User: I'd like to learn what improves a nanobody against this target, one edit at a time. The target is a cupin domain-containing protein, possibly one domain of it: MPEPHHEAVELEKILEEARAAGDRWREFLRAGMFSAGVYRLSAGETDDQTPHAEDEIYYVLAGRAELEVEGKRRAVEPGSIAFVAKLAEHRFVDIAEDLELLVIFAPPET
The starting nanobody is this: QVQLVESGGGLVQAGGSLRLSCAASGRTFMIGTTAWFRQAPGKEREFVAAVKRNGDTEYADSVKGRFTISRDNAKNTVFLQMNSLKPEDTAVYYCAATTSNNLLTEPEEYQYWGQGTQVTVSS

Backbone model:
């Protein structure tokens, strides 16, 4: 993983690398207060997340699905931003089109 | 972090069967492909089998037709059913996982490893 430093990245290049490598998850940033990665799920796939100690933000880059948080579902599409508080049960369900997501964890994902 | 714990190893006579299990815990959403590798004394770690989340599999030629890898997504567990075991299958078997969805056969492509379970096949 890269060392903490000041940098600018092109998200489309990160996605191109993840697609070429076949990555489901690809972290591209780890700093003292947060980490970030891209998360890729196929249409019809089961998302099997468990509650975790980090707050997180999802930004939907591509795809269509529902985000279920604590049993409540909301539709998501490109441009959707969702906050999920630490320890909340959540998962993507009814994935209709392949999802590509920017994910930011605070504190850094462990 | 992802933790992998193997079980099911042991001593078996040639021609017998064993079923290995690999239980994943922690941040399992990151795992795309899970594989079994094995290492006999004095040899390099070698690929045995891999399975993707969608059920697609790959096998080393030396185990095709005898070993079956499978995944129980609900339990985050991957199995290796080993039939028609030979003394040559004697090794420590390791479970490994990667964040790639590709069926990768090189150990360097896998980020998470279990501690290994000994399989000994006697004549």
């Amino acid at each position: 993983m890269p060392e903490p430093h000041h940098e600018a990245v092109e998200l489309e290049k990160i996605l191109e690398e993840a697609r070429a490598a076949g990555d489901r998850w690809r972290e591209f940033l780890r700093a003292g207060m947060f980490s970030a990665g891209v998360y890729r799920l196929s249409a019809g796939e089961t998302d099997d997340q468990t509650p975790h100690a980090e707050d997180e933000i999802y930004y939907v880059l591509a795809g269509r699905a529902e985000l279920e948080v604590e049993g409540k579902r909301r539709a998501v599409e490109p441009g959707s931003i969702a906050f999920v508080a630490k320890l909340a049960e959540h998962r993507f369900v009814d994935i209709a089109e392949d999802l590509e997501l920017l994910v930011i964890f605070a504190p850094p994902e462990t | 972090q992802v933790q992998l714990v193997e079980s099911g190893g042991g001593l078996v006579q040639a021609g017998g069967s064993l079923r290995l299990s690999c239980a994943a815990s922690g941040r399992t959403f990151m795992i795309g492909t899970t594989a079994w590798f094995r290492q006999a004394p004095g040899k390099e770690r070698e690929f045995v089998a891999a399975v993707k989340r969608n059920g697609d599999t790959e096998y080393a030629d030396s185990v095709k037709g005898r070993f079956t890898i499978s995944r129980d997504n609900a339990k985050n567990t991957v199995f290796l059913q080993m039939n028609s075991l030979k003394p040559e299958d004697t090794a420590v078997y390791y479970c490994a996982a990667t964040t790639s969805n590709n069926l990768l056969t090189e150990p360097e492509e896998y980020q998470y490893w279990g501690q290994g379970t000994q399989v000994t096949v006697s004549s």
How does it sit?

Model: Mainly through two of its binding loops, CDR1 and CDR3, with a little help from CDR2. Residues are numbered sequentially along each chain. In CDR1, the binder's R27 forms salt bridges with the target's E54 and E109, F29 packs among W25, Y39, Q49 and F105, and M30 lies against W25 and E109. In CDR2, R53 pairs with D48, though it also sits close to the like-charged R24. In CDR3, T99 to N102 run along the target's A21 to W25, mostly through hydrogen bonds. All of this, structures and changes in binding alike, is what a computational model predicts; none of it has been observed in an experiment.

User: Start with CDR3. Would you expect N101->L to destabilise the complex?

Model: Yes, N101->L likely destabilises it, and by a large margin. In the baseline, N101 bonds backbone to backbone with the target's G22. With L101 the model gives no reliable placement, so the contacts can't show what goes wrong. Perhaps a greasy side chain suits this polar stretch poorly. The baseline keeps N101.

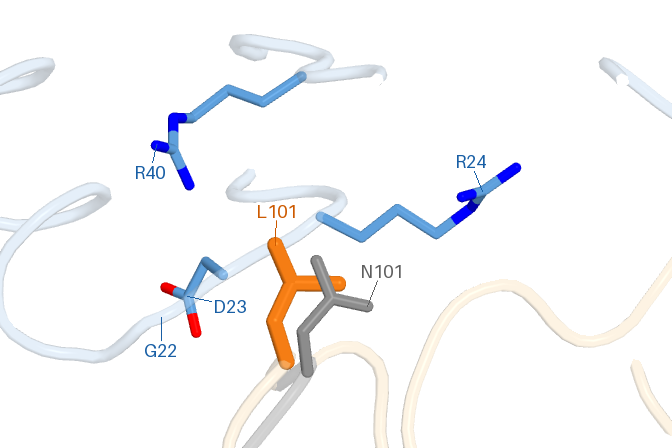
N101->L laid onto the earlier design's pose, with the old side chain in gray, the new one in orange and the target's G22, D23, R24 and R40 in blue. Here and below, any dashes link polar atoms that lie close in one sampled model; the text follows the consensus of the predictions, so the two can differ.

User: Now CDR1. Which better describes F29->H: a stronger binder than the baseline, or a weaker one?

Model: F29->H is predicted to be the stronger binder, by a clear step. F29 packs on the target's W25, Y39, Q49 and F105, while its backbone bonds to R24. H29 keeps that backbone bond and the packing on Y39 and Q49, gives up W25 and F105, and meets D48. A likely reason is that a polar ring suits the polar D48 and Q49 better than a purely greasy one. Nearby, M30 now also packs on F105. H29 joins the baseline.

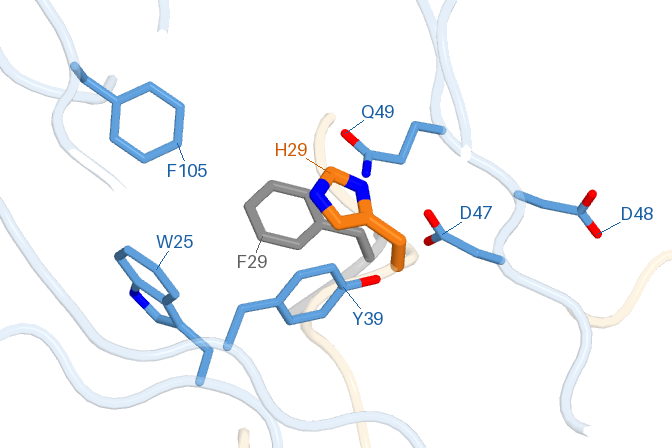
F29->H, with the target's W25, Y39, D47, D48, Q49 and F105.

User: Back to CDR3. What does N102->S probably do to target engagement?

Model: N102->S probably weakens engagement. The N102 side chain hydrogen-bonds to the backbone of the target's A21, and S102 is modelled making the same bond. The listed contacts therefore don't explain the loss; the shorter side chain may simply hold on less well. N102 stays.

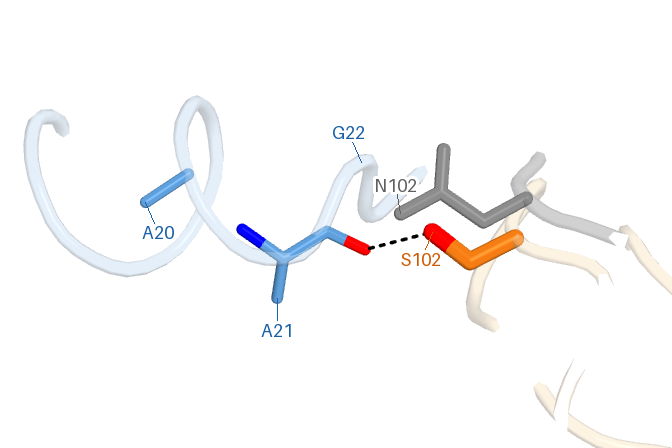
N102->S, with the target's A20, A21 and G22.

User: Would S100->L, also in CDR3, help the binder engage the target?

Model: No, S100->L should hinder engagement severely. The small S100 uses its side chain to bond to the backbone of A21 on the target. For L100 the model offers no trustworthy placement. What is certain is that leucine is larger and can't hydrogen-bond through its side chain, so it can't replace what serine does. S100 stays.

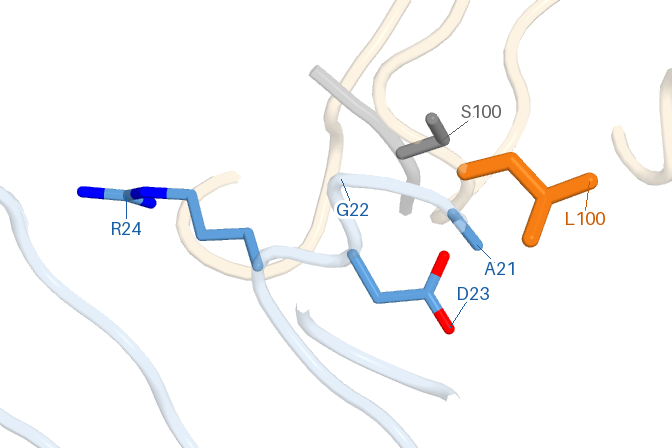
S100->L, with the target's A21, G22, D23 and R24.

User: Give a verdict on N102->G: tighter, looser, or same binding?

Model: Looser, by prediction, for N102->G. Glycine has no side chain to bond to the backbone of A21, and G102 makes no lasting contact of its own. The backbone bond from the binder's I31 to the target's R24 disappears as well. Losing the side chain at 102 is the simplest explanation. The baseline is unchanged.

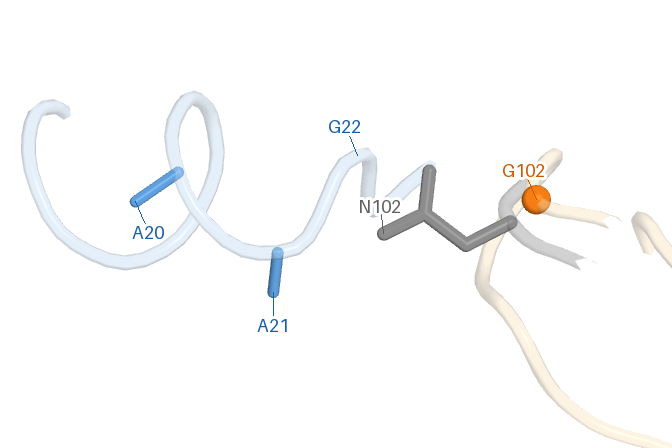
N102->G, with the target's A20, A21 and G22.

User: Up, down, or flat: how does N102->D affect binding?

Model: Down, according to the model, for N102->D. Aspartate is close to asparagine in size, yet the bond to A21 goes, and D102 only grazes A20, A21 and G22. The likeliest culprit is the negative charge, which is the main difference between the two side chains. N102 remains.

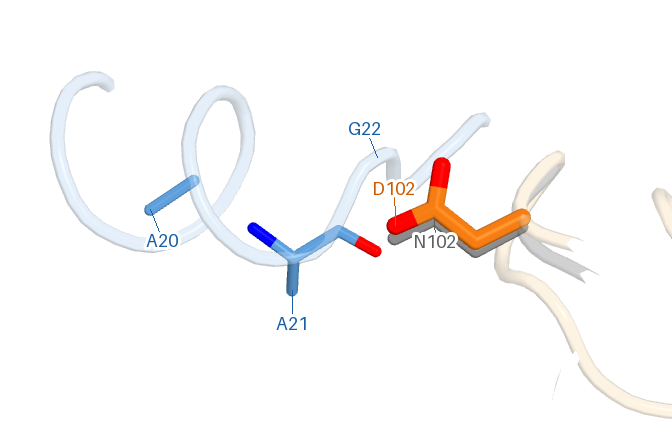
N102->D, with the target's A20, A21 and G22.

User: Methionine is more flexible than leucine. Would S100->M destabilise the complex?

Model: Yes, S100->M likely destabilises it, again by a large margin. As with L100, the model can't place M100 with any confidence, and the serine's bond to the backbone of A21 is not replaced. A long, greasy side chain seems too big for this spot, flexible or not. S100 stays.

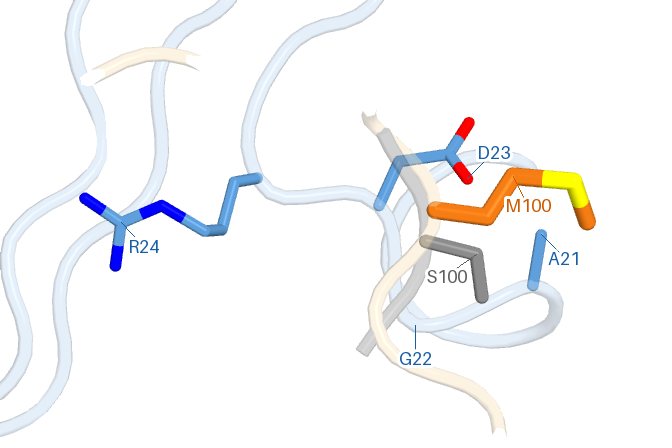
S100->M, with the target's A21, G22, D23 and R24.

User: Which better describes R27->K in CDR1: a stronger binder than the baseline, or a weaker one?

Model: A much stronger binder is the prediction for R27->K. Oddly, its own contacts don't change: K27, like R27, forms salt bridges with the target's E54 and E109, bonds to the backbone of T110, and packs on H52, F105 and E109. Elsewhere, H29 gains a side-chain bond to Q49, while I31 loses its backbone bond to R24 and N101 its packing there. The contacts alone don't account for so large a gain. K27 joins H29 in the baseline.

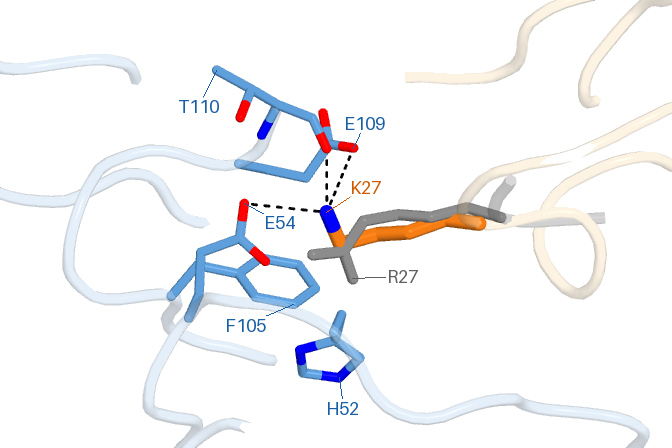
R27->K, with the target's H52, E54, F105, E109 and T110.

User: What is the probable consequence of H29->Y for target engagement?

Model: H29->Y probably weakens engagement. Y29 keeps the backbone bond to R24 and still packs on Y39 and Q49, adding D48, but the side-chain bond between H29 and the target's Q49 is gone. The larger ring may not reproduce the fit of histidine. H29 stays.

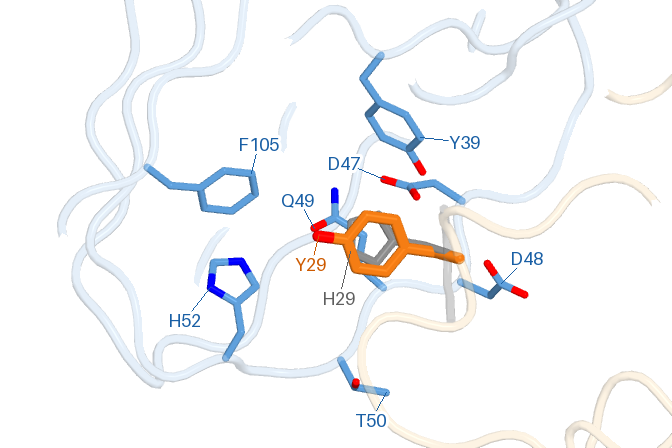
H29->Y, with the target's Y39, D47, D48, Q49, T50, H52 and F105.

User: Would T28->A, between those two CDR1 positions, help the binder engage the target?

Model: No, engagement seems unaffected by T28->A in the model. Neither T28 nor A28 has a lasting contact with the target, so trimming the side chain removes nothing the interface uses. The baseline keeps T28.

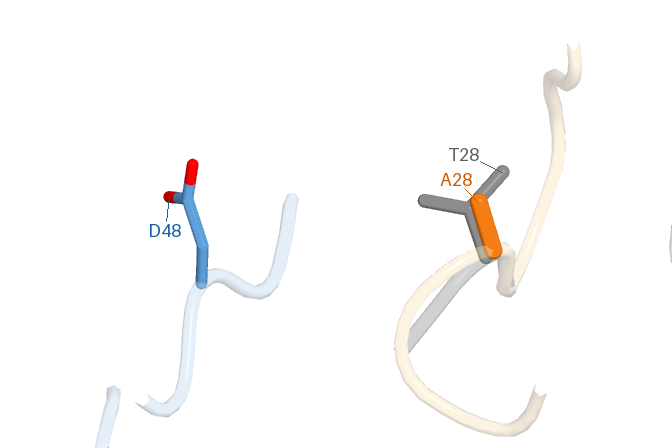
T28->A, with the target's D48.

User: Give a verdict on K27->G: tighter, looser, or same binding?

Model: Far looser, by prediction, for K27->G. Both salt bridges, the bond to the backbone of T110 and the packing on H52 and F105 all vanish, leaving G27 with only a glancing touch on E109. H29 also loses its bond to Q49. With no side chain, nothing answers the target's two acids. K27 stays.

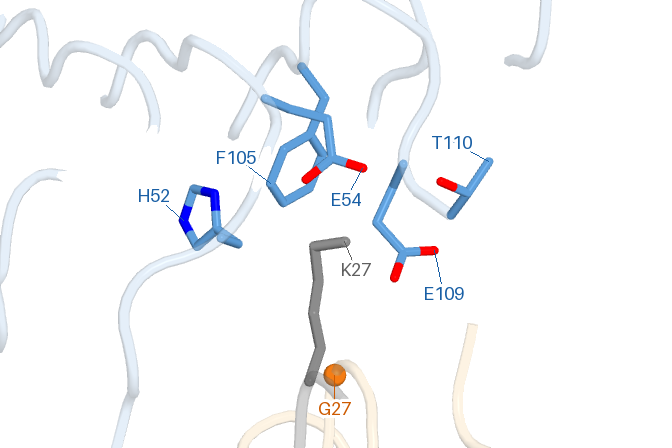
K27->G, with the target's H52, E54, F105, E109 and T110.

User: Up, down, or flat: how does N102->K affect binding?

Model: Flat, according to the model, for N102->K. The K102 side chain bonds to the backbone of A20 instead of A21, and packs on A21 and G22. One polar contact replaces another, which may be why little changes. N102 stays in the baseline.

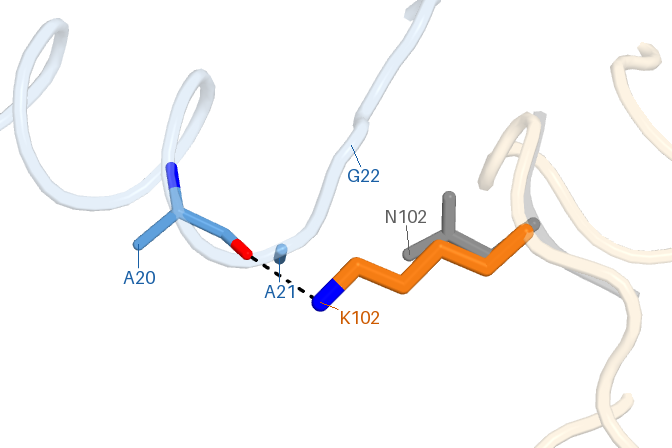
N102->K, with the target's A20, A21 and G22.

User: On to CDR2. Would R53->P destabilise the complex?

Model: Yes, R53->P likely destabilises it. R53 forms a salt bridge with the target's D48 and packs on R24, despite the like charge there. P53 has no lasting contact. Losing the positive charge opposite D48 probably costs more than easing the strain with R24 returns. R53 stays.

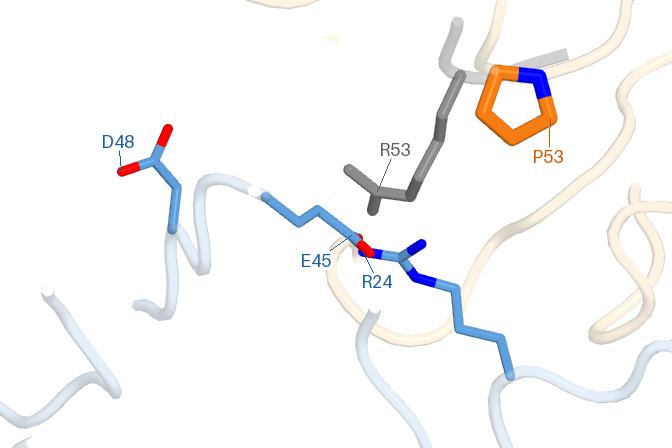
R53->P, with the target's R24, E45 and D48.

User: Which better describes H29->P: a stronger binder than the baseline, or a weaker one?

Model: A much weaker one is the prediction for H29->P. P29 keeps the backbone bond to R24 and the packing on Y39 and Q49, and both I31 and N101 regain contact with R24. What goes is the side-chain bond to Q49, which proline can't make. That loss may contribute, but it hardly seems enough for so large a drop. H29 stays.

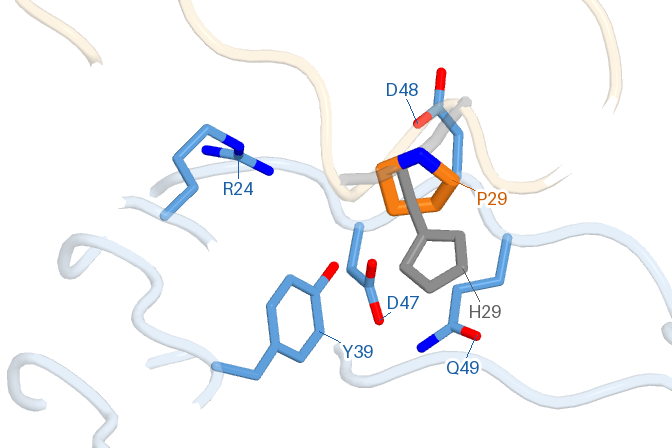
H29->P, with the target's R24, Y39, D47, D48 and Q49.

User: M30 sits near E109. What does M30->R probably do to engagement?

Model: M30->R probably weakens engagement greatly, even though R30 gains a salt bridge with E109. It still packs on W25 but no longer on F105. Around it, K27 loses its packing on F105, H29 its bond to Q49, and the binder's Q1 its backbone bond to E109, while I31 and N101 regain contact with R24. A charged side chain seems a poor match for the aromatic W25 and F105. M30 stays.

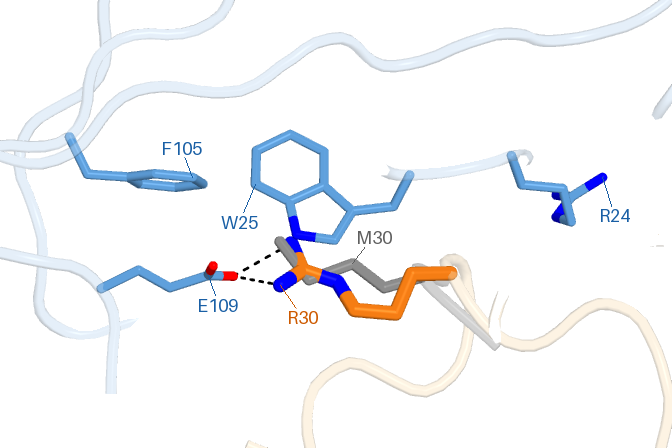
M30->R, with the target's R24, W25, F105 and E109.

User: Would K27->L help the binder engage the target?

Model: No, K27->L should hinder engagement badly. L27 still packs on H52 and E109, but both salt bridges and the bond to the backbone of T110 are lost, and M30 no longer packs on E109. Greasy bulk, it seems, can't stand in for a positive charge beside E54 and E109. K27 stays.

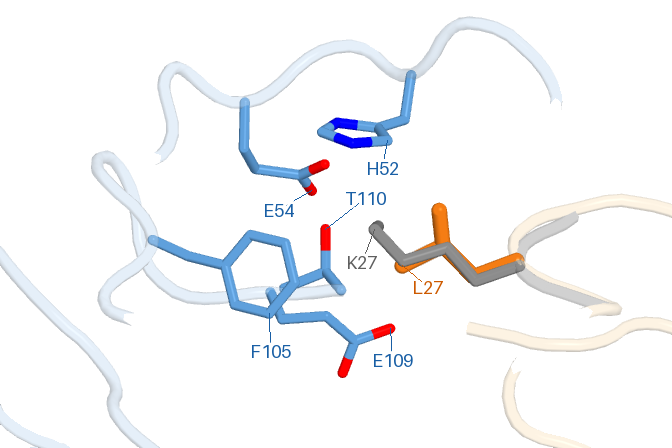
K27->L, with the target's H52, E54, F105, E109 and T110.

User: Give a verdict on M30->F: tighter, looser, or same binding?

Model: Tighter, by prediction, for M30->F. F30 packs on the same three target residues as M30 did: W25, F105 and E109. The likely benefit is an aromatic ring set against two aromatic neighbours. I31's backbone bond to R24 and N101's packing there also return, so the gain may not be the ring's alone. F30 joins the baseline with K27 and H29.

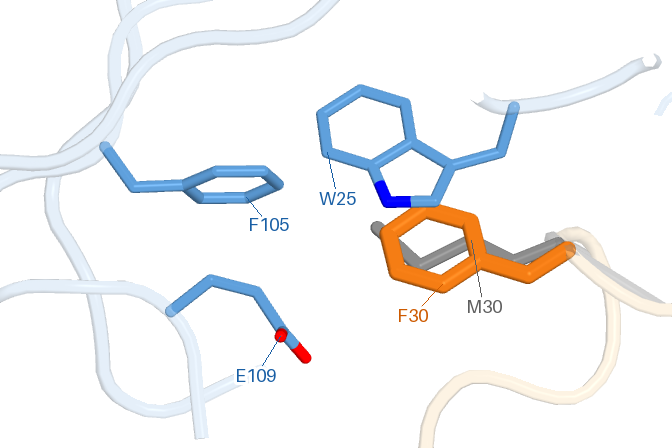
M30->F, with the target's W25, F105 and E109.

User: Up, down, or flat: how does S100->Y affect binding?

Model: Down, and steeply, in the model's view, for S100->Y. Y100 packs on D23 but loses the serine's bond to the backbone of A21, and the contacts of I31 and N101 with R24 go too. Tyrosine is polar at its tip, so size looks like the likelier problem. S100 stays.

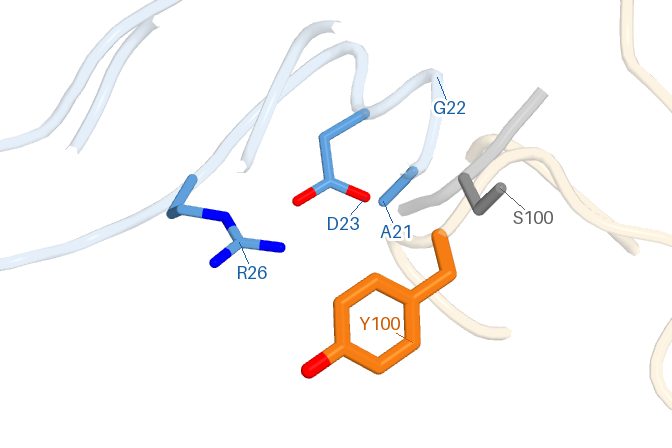
S100->Y, with the target's A21, G22, D23 and R26.

User: Which design comes out on top, and what does it carry?

Model: The best is the baseline with three edits, F29->H, R27->K and M30->F, and it is predicted to bind far better than the start. Its sequence is: QVQLVESGGGLVQAGGSLRLSCAASGKTHFIGTTAWFRQAPGKEREFVAAVKRNGDTEYADSVKGRFTISRDNAKNTVFLQMNSLKPEDTAVYYCAATTSNNLLTEPEEYQYWGQGTQVTVSS

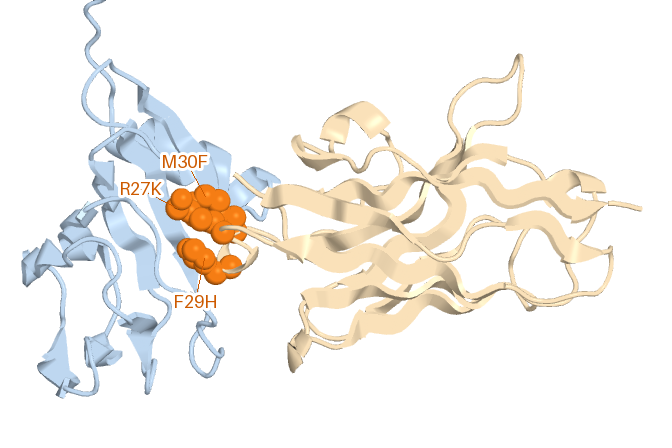
The whole final complex, with the target in pale blue, the binder in pale orange and the side chains that differ from the start as orange spheres.

User: So what does this target want from a binder?

Model: The predictions favor a positive charge at 27, facing E54 and E109. Lysine beats arginine there for reasons the contacts don't show, while glycine and leucine both fail badly. At 29 they favor histidine, beside Y39 and Q49; phenylalanine and tyrosine rank lower, and proline is best avoided. Position 30 wants a greasy side chain against W25 and F105, ideally aromatic, and not a charged one, even with E109 in reach.

In CDR3, position 100 wants to stay small and polar: leucine, methionine and tyrosine all cost a great deal. Position 102 wants a side chain that can bond to the backbone of A20 or A21. Asparagine and lysine do equally well, serine falls short despite making the bond, and glycine and aspartate lose it. N101 is best left alone, though only leucine was tried there. In CDR2, R53 earns its place opposite D48, with proline the only alternative tested. Position 28 looks indifferent, at least to alanine.